User: The feature that catches my eye on this dynein light chain from Trichuris is a phenylalanine on a helix, sitting among a crowd of acidic side chains. I want to know what a nanobody needs in order to hold that surface.
The target sequence is: MCAARRFEVVCSPDMPEEMKLDALHSALEAIDSYTTAEDMTEHVKMFFDDVWTPSWCCIVGRRFHCSIPLDDYCFISVKLNDLTFLLFKSVR
The starting nanobody is: DVQLQASGGGSVQAGGSLRLSCVASQNTAIIYIMGWYRQVPGSQRERVALIRIGSTELAGSVEGRFTISRDNAKNSIYLQMNNLKPEDSAVYYCRAYDGGSYWGQGTQVTVSS

Modelled complex:
């Protein structure tokens, strides 16, 4: 029986729709394939470096807040139930 | 675990065509993104094409000459390579993202003048 999943995507301006969909799909695959945060973040980061040019950073956690300087970084935040993946990359 | 079987390489003269195939086994679910990469000796692998369920991308150097397509029923992707040039000579690898990053064993493409 498949469990329903809630998701939210928040990102910096001007992110392509395909990039947002890729973040969602990659995070879903990470949760389905791995059990440790280290493996989940590595999966998502390596996927984005390969598909969307390096160098991405990825943080995963359940309760964190961040403040990101949008002049210097772009980001995508994907929340799946109570787990949040934050992807970010320097734009300079 | 996904296993990828690439085929279709060979030798052709410049201006010729080849069609590469890559079949994903041990997985009946549709794989979200697959692709083709190539490598010449002494260089890193470079991306040639990606295909998602709803879109494709081609490297600028092959745009207009190569086409990537997929057959979701067979979990297969194809690279149609037209108007081949000597600089297209490389080992071509297919790649899949499905719970991890998976590579096929390469297939050699050799384009002679």
């Amino acid at each position: 029986m498949c469990a329903a999943r809630r998701f939210e995507v928040v990102c910096s301006p001007d992110m392509p729709e395909e990039m947002k969909l890729d973040a969602l799909h990659s995070a879903l695959e990470a949760i389905d394939s791995y059990t440790t945060a280290e493996d989940m973040t590595e999966h998502v980061k390596m996927f984005f470096d390969d598909v969307w040019t390096p160098s991405w950073c990825c943080i995963v956690g359940r309760r964190f807040h961040c403040s990101i300087p949008l002049d210097d970084y772009c980001f995508i935040s994907v929340k799946l139930n109570d787990l949040t993946f934050l992807l970010f990359k320097s734009v300079r | 675990d996904v296993q990828l079987q690439a085929s279709g390489g060979g030798s052709v003269q410049a201006g010729g065509s080849l069609r590469l195939s890559c079949v994903a086994s041990q997985n009946t679910a549709i794989i979200y993104i697959m692709g083709w990469y190539r490598q010449v000796p002494g260089s890193q692998r470079e991306r040639v094409a990606l295909i998602r369920i709803g879109s494709t991308e081609l490297a600028g150097s092959v745009e207009g000459r190569f086409t990537i397509s997929r057959d979701n029923a067979k979990n297969s992707i194809y690279l149609q390579m037209n108007n081949l040039k000597p600089e297209d000579s490389a080992v071509y690898y297919c790649r899949a993202y499905d719970g991890g990053s998976y590579w096929g064993q390469g297939t050699q493409v050799t384009v002679s003048s």

Expert: That phenylalanine is the target's F47. Around it lie the target's E18, D22, E29, D32 and D50, with V51 adding another greasy patch. The starting nanobody meets this surface with all three CDR loops and one framework residue. Its R52 pairs with the target's D22, its R95 pairs with the target's D50, and its I33 rests against F47 and V51. Residue numbers simply count along each chain as shown, so they are not a standard antibody scheme. Everything here is computation, not measurement: a structure prediction model supplies the poses, and each verdict on binding comes from how that model scored the interface.

User: Start with CDR3. Does G100H hurt the nanobody's binding?

Expert: Yes, it is predicted to hurt binding, so the template stays as it was. The binder's G100 makes only a marginal approach to the target's H43. With histidine there, the model no longer settles on a dependable pose, so no new contact can be read. One possible reason is size: glycine has no side chain, and this spot may have little room for a ring.

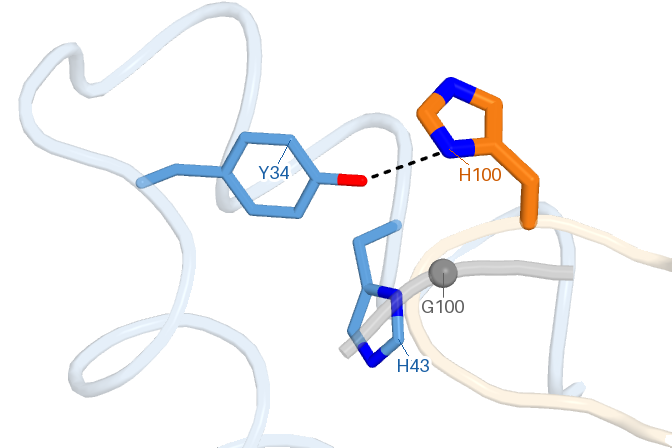
Close-up of G100H, with the old side chain in gray, the new one in orange and the target's Y34 and H43 in blue. These views use one predicted model apiece and draw its polar contacts as dashes; only those that persist from model to model count as bonds in the text.

User: Now CDR1. If we introduced Y32R, should we expect the binder to improve?

Expert: No, expect a decline, and the template is unchanged. In the template, the binder's Y32 hydrogen-bonds to the target's D22 and lies against D22 and H25. The arginine design has no pose the model trusts. A positive charge near an aspartate sounds attractive, but the prediction suggests that charge doesn't make up for losing tyrosine's combination of ring and hydroxyl.

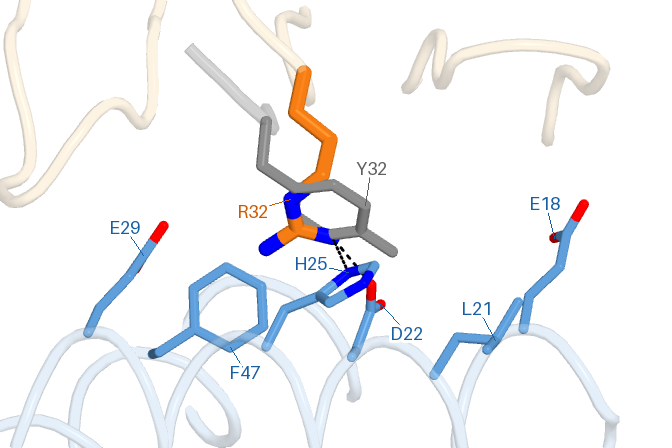
Close-up of Y32R with the target's E18, L21, D22, H25, E29 and F47.

User: Back in CDR3, would D98H likely compromise the nanobody's hold on the target?

Expert: Unlikely; the hold would probably tighten, so H98 joins the template. The binder's D98 sits close to the target's E29, and both are negatively charged. The new histidine has only slight contact with E29, so the predicted benefit probably comes less from a new bond than from removing a repulsion.

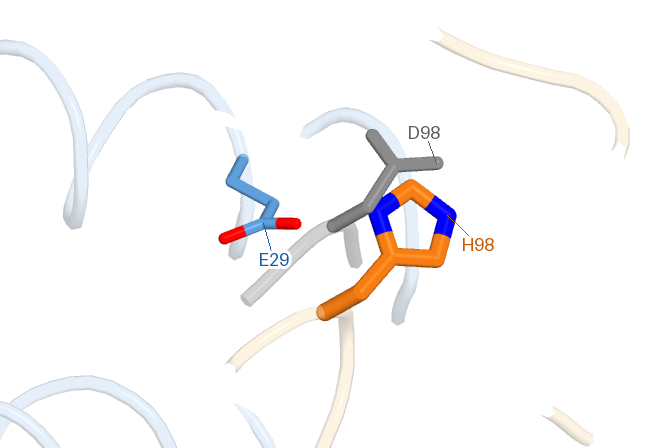
Close-up of D98H with the target's E29.

User: With H98 in the template, take E57Y in CDR2. Would you keep that variant or drop it?

Expert: Drop it; predicted binding suffers badly. The contacts don't explain why. The binder's E57 has no lasting contact with the target, so no known interaction is being removed, and the tyrosine design doesn't give a reliable pose to examine. The useful lesson is a modest one: a position can look idle at the interface and still be sensitive to change. The template keeps E57.

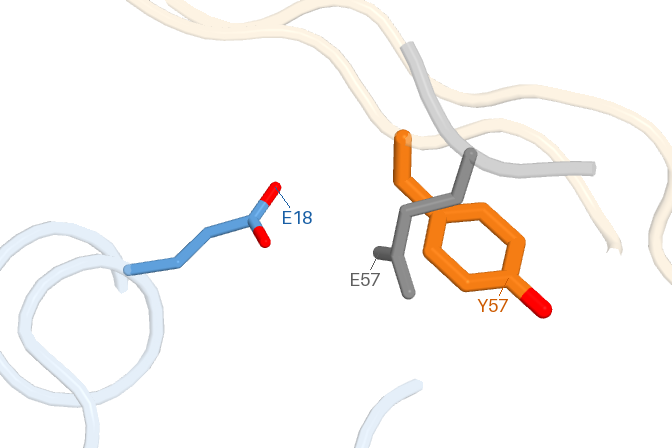
Close-up of E57Y with the target's E18.

User: Return to position 32 with a smaller change. Would Y32F be a gain or a loss for binding to the target?

Expert: A loss, and a large one by prediction. Phenylalanine keeps the aromatic ring and removes only the hydroxyl, which makes this a telling comparison. The binder's Y32 uses its side chain to hydrogen-bond with the target's D22, and phenylalanine can't do that. The pose also becomes uncertain. The likely reading is that the ring alone isn't enough beside this aspartate, so the template keeps Y32.

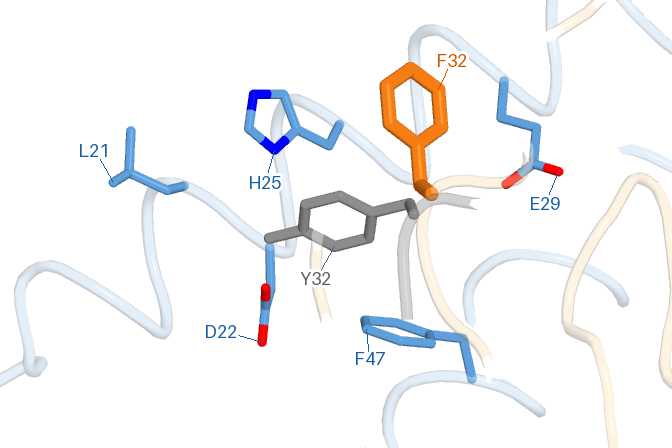
Close-up of Y32F with the target's L21, D22, H25, E29 and F47.

User: In CDR2, does R52S hurt the binder's binding?

Expert: Yes, severely, according to the prediction. The binder's R52 forms a salt bridge with the target's D22 and lies against it. Serine is short and uncharged, so it can't replace that pairing, and the model finds no convincing pose for the design. Losing the opposite charge is the probable cause. R52 stays in the template.

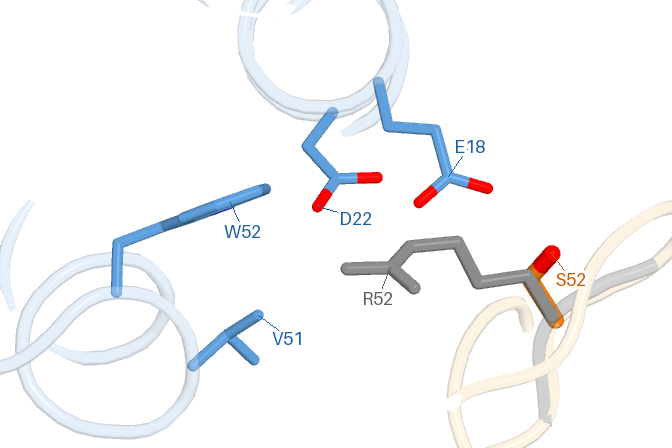
Close-up of R52S, the variant laid onto the earlier design's pose, with the target's E18, D22, V51 and W52.

User: Next is Y97F in CDR3. If we introduced it, should we expect the binder to improve?

Expert: No, expect no meaningful change, so the template keeps Y97. In the current template, the binder's Y97 lies against the target's F47. Phenylalanine still does that and also touches D50 and V51. The hydroxyl has no hydrogen bond to the target in this template's pose, which may be why losing it costs little. The additional contacts don't bring a predicted gain either.

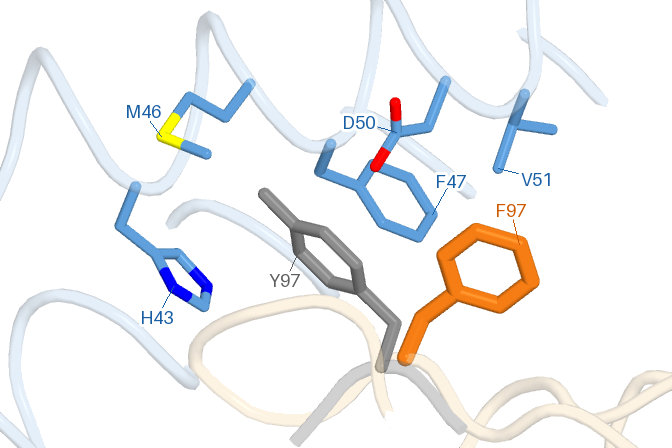
Close-up of Y97F with the target's H43, M46, F47, D50 and V51.

User: And Y32N, in CDR1? Would it likely compromise the binder's hold on the target?

Expert: Yes, it would likely compromise it, and by a wide margin. Asparagine is polar and could in principle hydrogen-bond, but it is smaller than tyrosine and has no ring to lay against the target's D22 and H25. The model has no confidence in where this design sits. Together with Y32F, this suggests that neither a polar group nor a ring is sufficient alone. Y32 remains.

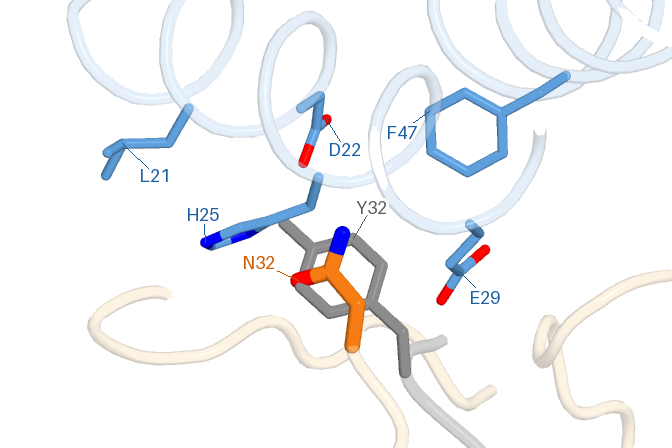
Close-up of Y32N with the target's L21, D22, H25, E29 and F47.

User: Back to CDR2 for R52N. Would you keep that variant or drop it?

Expert: Drop it; binding is predicted to suffer heavily. Asparagine is larger than serine and still polar, but it has no charge, so the salt bridge from the binder's R52 to the target's D22 can't form. Once again the pose is unreliable. Since both uncharged replacements fare very poorly, the positive charge looks like the important property here. The template holds on to R52.

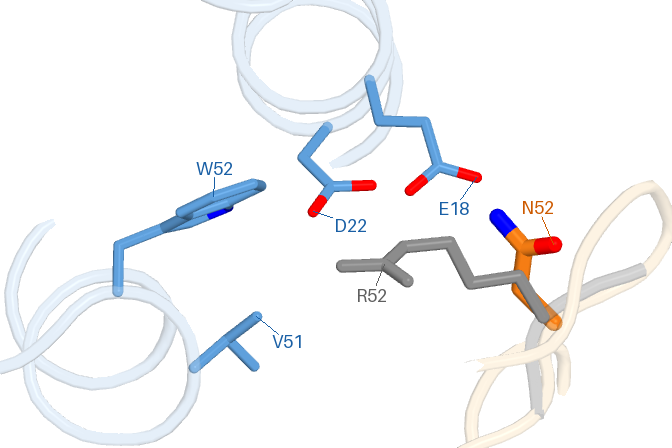
Close-up of R52N, the variant laid onto the earlier design's pose, with the target's E18, D22, V51 and W52.

User: Would Y97E, in CDR3, be a gain or a loss for binding to the target?

Expert: A loss, by prediction. The binder's Y97 offers an aromatic ring to the target's F47. Glutamate replaces it with a negatively charged chain, in a neighborhood that includes the target's D50. Losing the ring and adding like charge are both plausible reasons, and this design can't separate them. Its pose is not dependable, so Y97 stays.

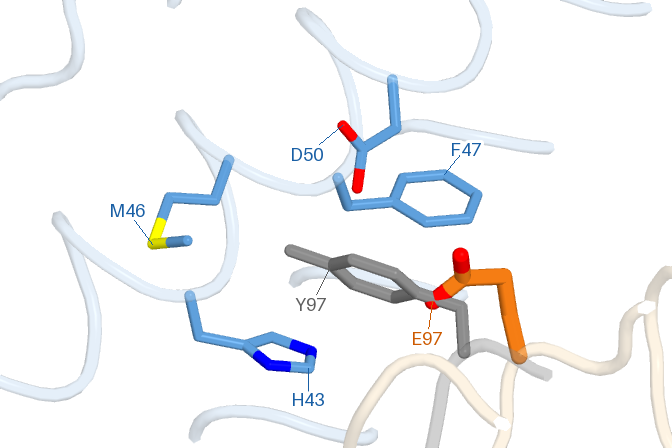
Close-up of Y97E with the target's H43, M46, F47 and D50.

User: Two positions along in the same loop, does G99Y hurt the binder's binding?

Expert: No, it helps, and the predicted gain is large. Y99 enters the template alongside H98. Before the change, the backbone of the binder's G99 hydrogen-bonds to the target's Y34. Afterwards, the backbone at position 99 bonds to the target's E29 instead, while the new side chain lies against E29 and D32 and hydrogen-bonds to D32. Elsewhere, the binder's Y32 gains a side-chain hydrogen bond to the backbone of the target's D22. A plausible reason for the gain is that tyrosine supplies both a contact surface and a polar group where glycine has no side chain at all.

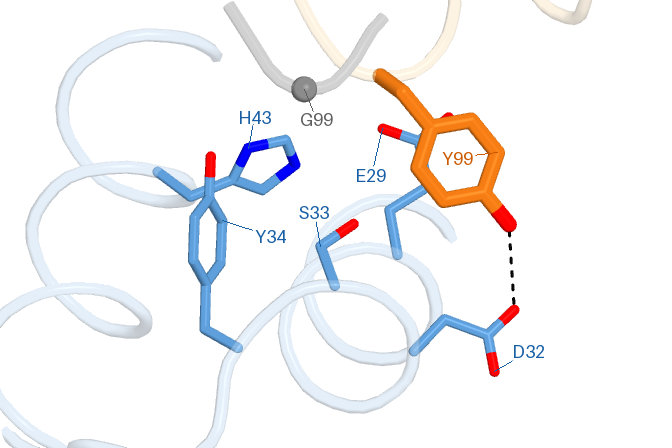
Close-up of G99Y with the target's E29, D32, S33, Y34 and H43.

User: With Y99 in place, try position 32 again. If we introduced Y32T, should we expect the binder to improve?

Expert: No, expect a steep decline. In this template, the binder's Y32 hydrogen-bonds to both the side chain and the backbone of the target's D22, and it lies against D22, H25 and F47. Threonine keeps a hydroxyl but is much smaller and has no ring. The model can't place the design with confidence. Y32F keeps the ring without the hydroxyl, Y32T does the reverse, and both are predicted to fail badly. The template is unchanged.

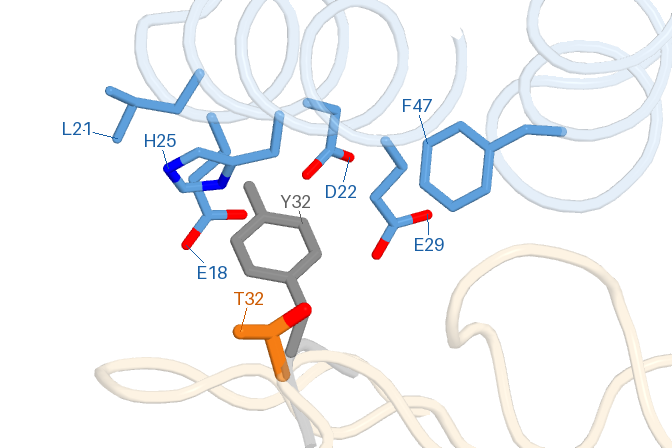
Close-up of Y32T with the target's E18, L21, D22, H25, E29 and F47.

User: What about G100R in CDR3? Would it likely compromise the hold of the binder on the target?

Expert: Yes, likely compromising it severely. The binder's G100 has only a passing contact with the target's H43, and the arginine finds no stable partner on the target despite all the acids nearby. As with G100H, the added bulk may be what this position can't accommodate. That is an inference, because the contacts show no specific clash. G100 stays.

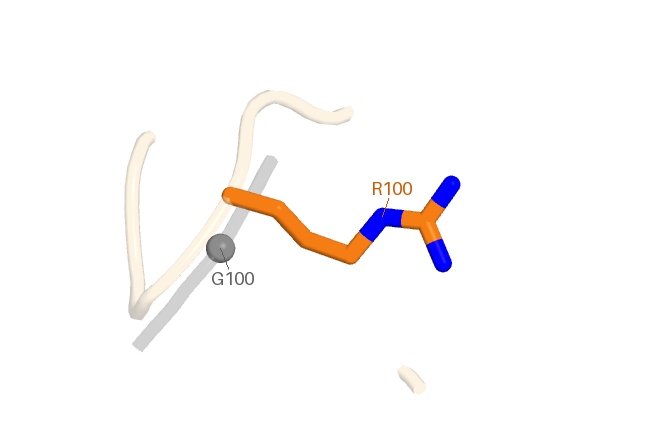
Close-up of G100R, where no target residue is close enough to be drawn.

User: Consider Y97W, in the same loop. Would you keep that variant or drop it?

Expert: Keep it; binding is predicted to improve, and W97 becomes part of the template. The binder's Y97 already touches the target's F47, D50 and V51. Tryptophan keeps all three contacts and adds a hydrogen bond to D50. The binder's R52 also gains packing against the target's D22, although Y32 loses its contact with F47. The likely advantage is a larger aromatic surface that also carries a polar NH.

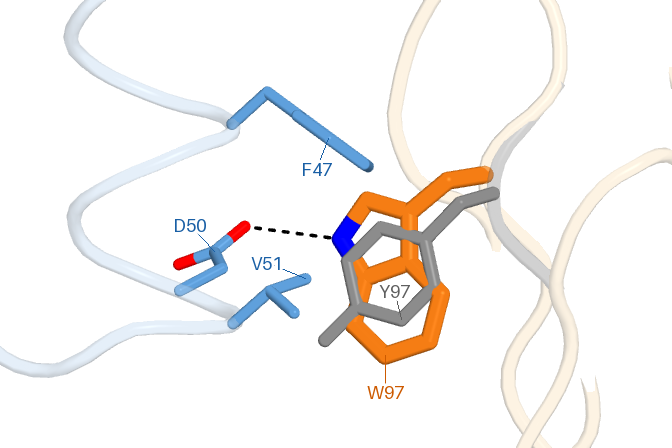
Close-up of Y97W with the target's F47, D50 and V51.

User: Then would W97F be a gain or a loss for binding to the target?

Expert: A loss, by prediction. Phenylalanine still rests against the target's F47, D50 and V51, but the hydrogen bond to D50 is gone. Two neighboring contacts disappear too: the binder's R47 against V51, and its R52 against D22. Keeping the aromatic contacts is evidently not enough to match tryptophan, and the missing polar group may be part of the reason. W97 stays.

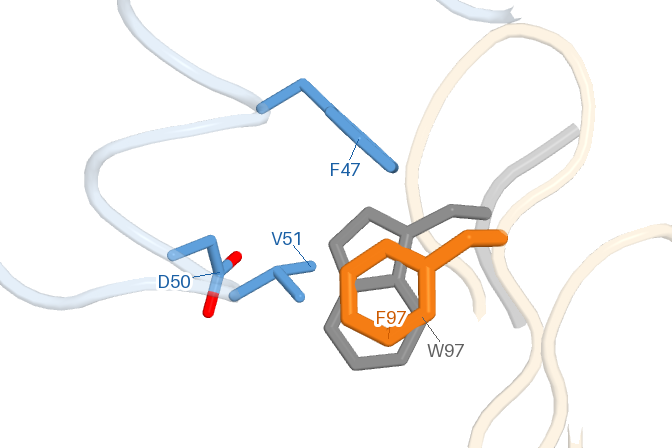
Close-up of W97F with the target's F47, D50 and V51.

User: In CDR1, does I33D hurt the binder's binding?

Expert: Yes, it is predicted to hurt badly. The binder's I33 is a greasy side chain resting on the target's F47 and V51, which are greasy as well. Aspartate brings a negative charge to that contact, on a surface already rich in acids, and the pose is no longer trustworthy. Poor matching of polarity and charge is the natural inference. I33 remains in the template.

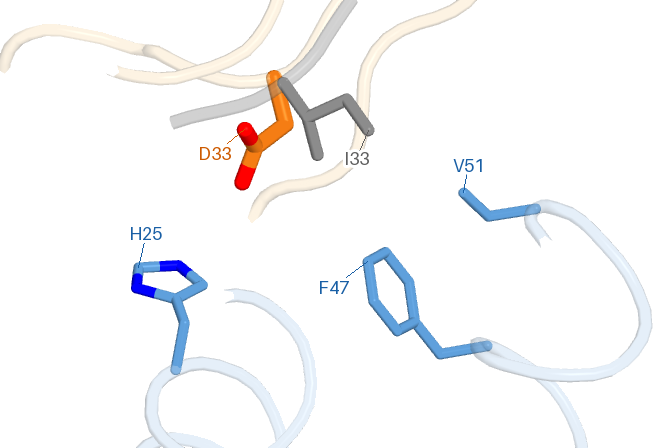
Close-up of I33D, the variant laid onto the earlier design's pose, with the target's H25, F47 and V51.

User: Position 32 once more. If we introduced Y32K, should we expect the binder to improve?

Expert: No, expect a large decline. This time there is a pose to read. Lysine still lies against the target's H25, but every contact that the binder's Y32 made with D22 is lost. The binder's I33 and R47 also lose their contacts with V51, while its S55 gains a hydrogen bond to E18. So a positive charge at this position doesn't secure the aspartate in the model, which is in keeping with Y32R. The template keeps its tyrosine.

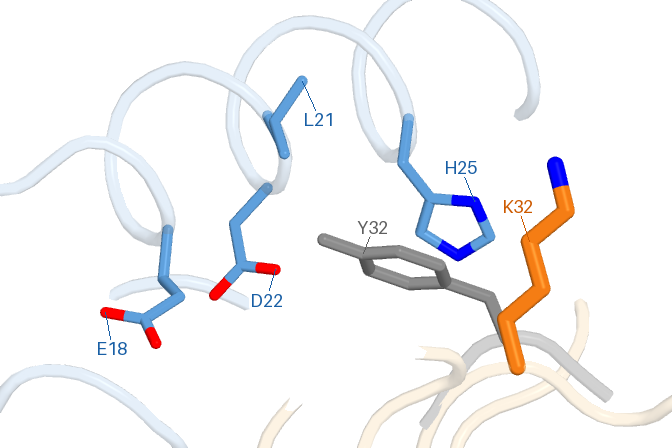
Close-up of Y32K with the target's E18, L21, D22 and H25.

User: Would Y99R, in CDR3, likely compromise the hold of the nanobody on the target?

Expert: Unlikely; the predicted hold stays about the same, so the template keeps Y99. Arginine retains the backbone hydrogen bond to the target's E29 and the packing against it. It exchanges the side-chain hydrogen bond to D32 for contact and a hydrogen bond with S33. The binder's Y32 loses its bond to the backbone of D22, and R47 loses its contact with V51. Gains and losses may roughly cancel, so tyrosine isn't the only side chain that could serve here.

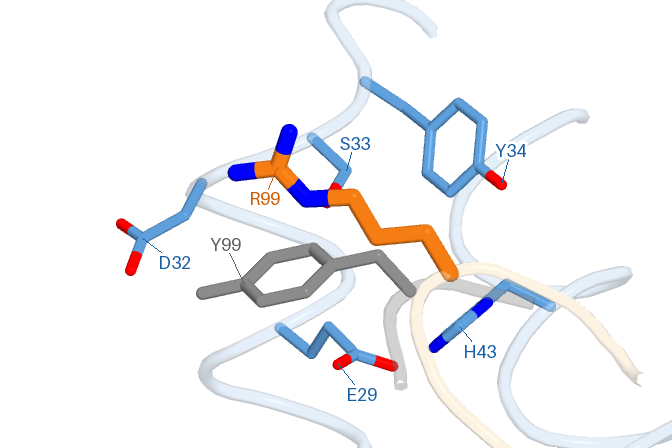
Close-up of Y99R with the target's E29, D32, S33, Y34 and H43.

User: And S101R, also in CDR3: would you keep it or drop it?

Expert: Either way; predicted binding doesn't shift, and the template stays put. The binder's S101 has minimal contact with the target's D50. Arginine forms a salt bridge with D50 and lies against M46, which looks appealing on paper. But the binder's Y32 loses its hydrogen bond to the backbone of D22, and R52 loses its packing there. Those losses may offset the new pairing, especially as the binder's R95 already engages D50.

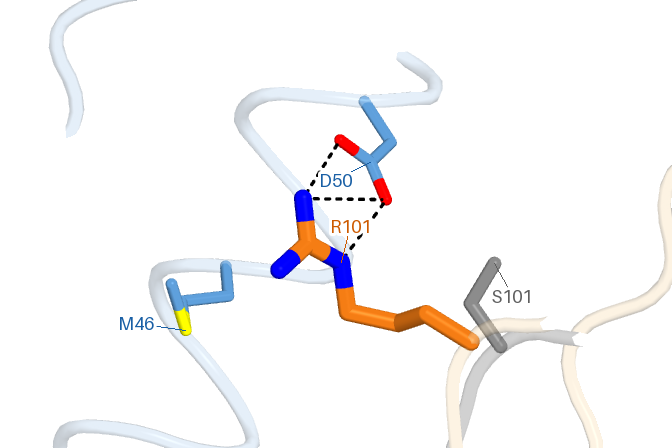
Close-up of S101R with the target's M46 and D50.

User: So which design comes out best overall?

Expert: The template carrying D98H, G99Y and Y97W. It is predicted to bind far better than the starting nanobody, and the model is confident in its interface. Whether it really binds is unknown.
The best design is: DVQLQASGGGSVQAGGSLRLSCVASQNTAIIYIMGWYRQVPGSQRERVALIRIGSTELAGSVEGRFTISRDNAKNSIYLQMNNLKPEDSAVYYCRAWHYGSYWGQGTQVTVSS

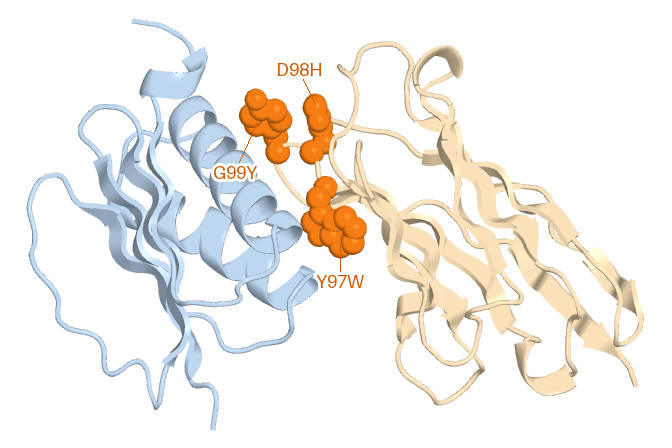
The whole final complex, with the target in pale blue, the binder in pale orange and the side chains that differ from the start, W97, H98 and Y99, as orange spheres.

User: What does this target want from a binder, then?

Expert: The predictions favor matching two features at once: the greasy patch at the target's F47 and V51, and the acids around it.

In CDR1, position 32 calls for tyrosine, with ring and hydroxyl together beside the target's D22 and H25. Phenylalanine, asparagine, threonine, lysine and arginine all fare worse. Position 33 favors a greasy side chain such as isoleucine against F47 and V51; aspartate is the one to avoid.

In CDR2, position 52 favors arginine to pair with D22, since neither serine nor asparagine can stand in. Leave E57 alone, with the caution that its sensitivity to tyrosine is unexplained.

In CDR3, position 97 wants a broad aromatic, with tryptophan predicted best and glutamate a poor choice. Position 98 is better without an acid facing E29. Position 99 benefits from a side chain that can reach the acidic helix: tyrosine is far better than glycine, and arginine is about equal to tyrosine. Position 100 favors glycine over histidine or arginine, while 101 accepts arginine without a gain.

The binder's R47, S55 and R95 also contact the target in the final pose, through V51 and the backbone of D50, through E18, and through D50 respectively. None of them is varied here, so their importance is inferred from contacts alone.

The broader lesson is that positive charge isn't a cure-all on an acidic surface. It appears valuable at 52, neutral at 99 and 101, and harmful at 32 and 100. What matters is whether the side chain suits its particular spot without costing the contacts around it.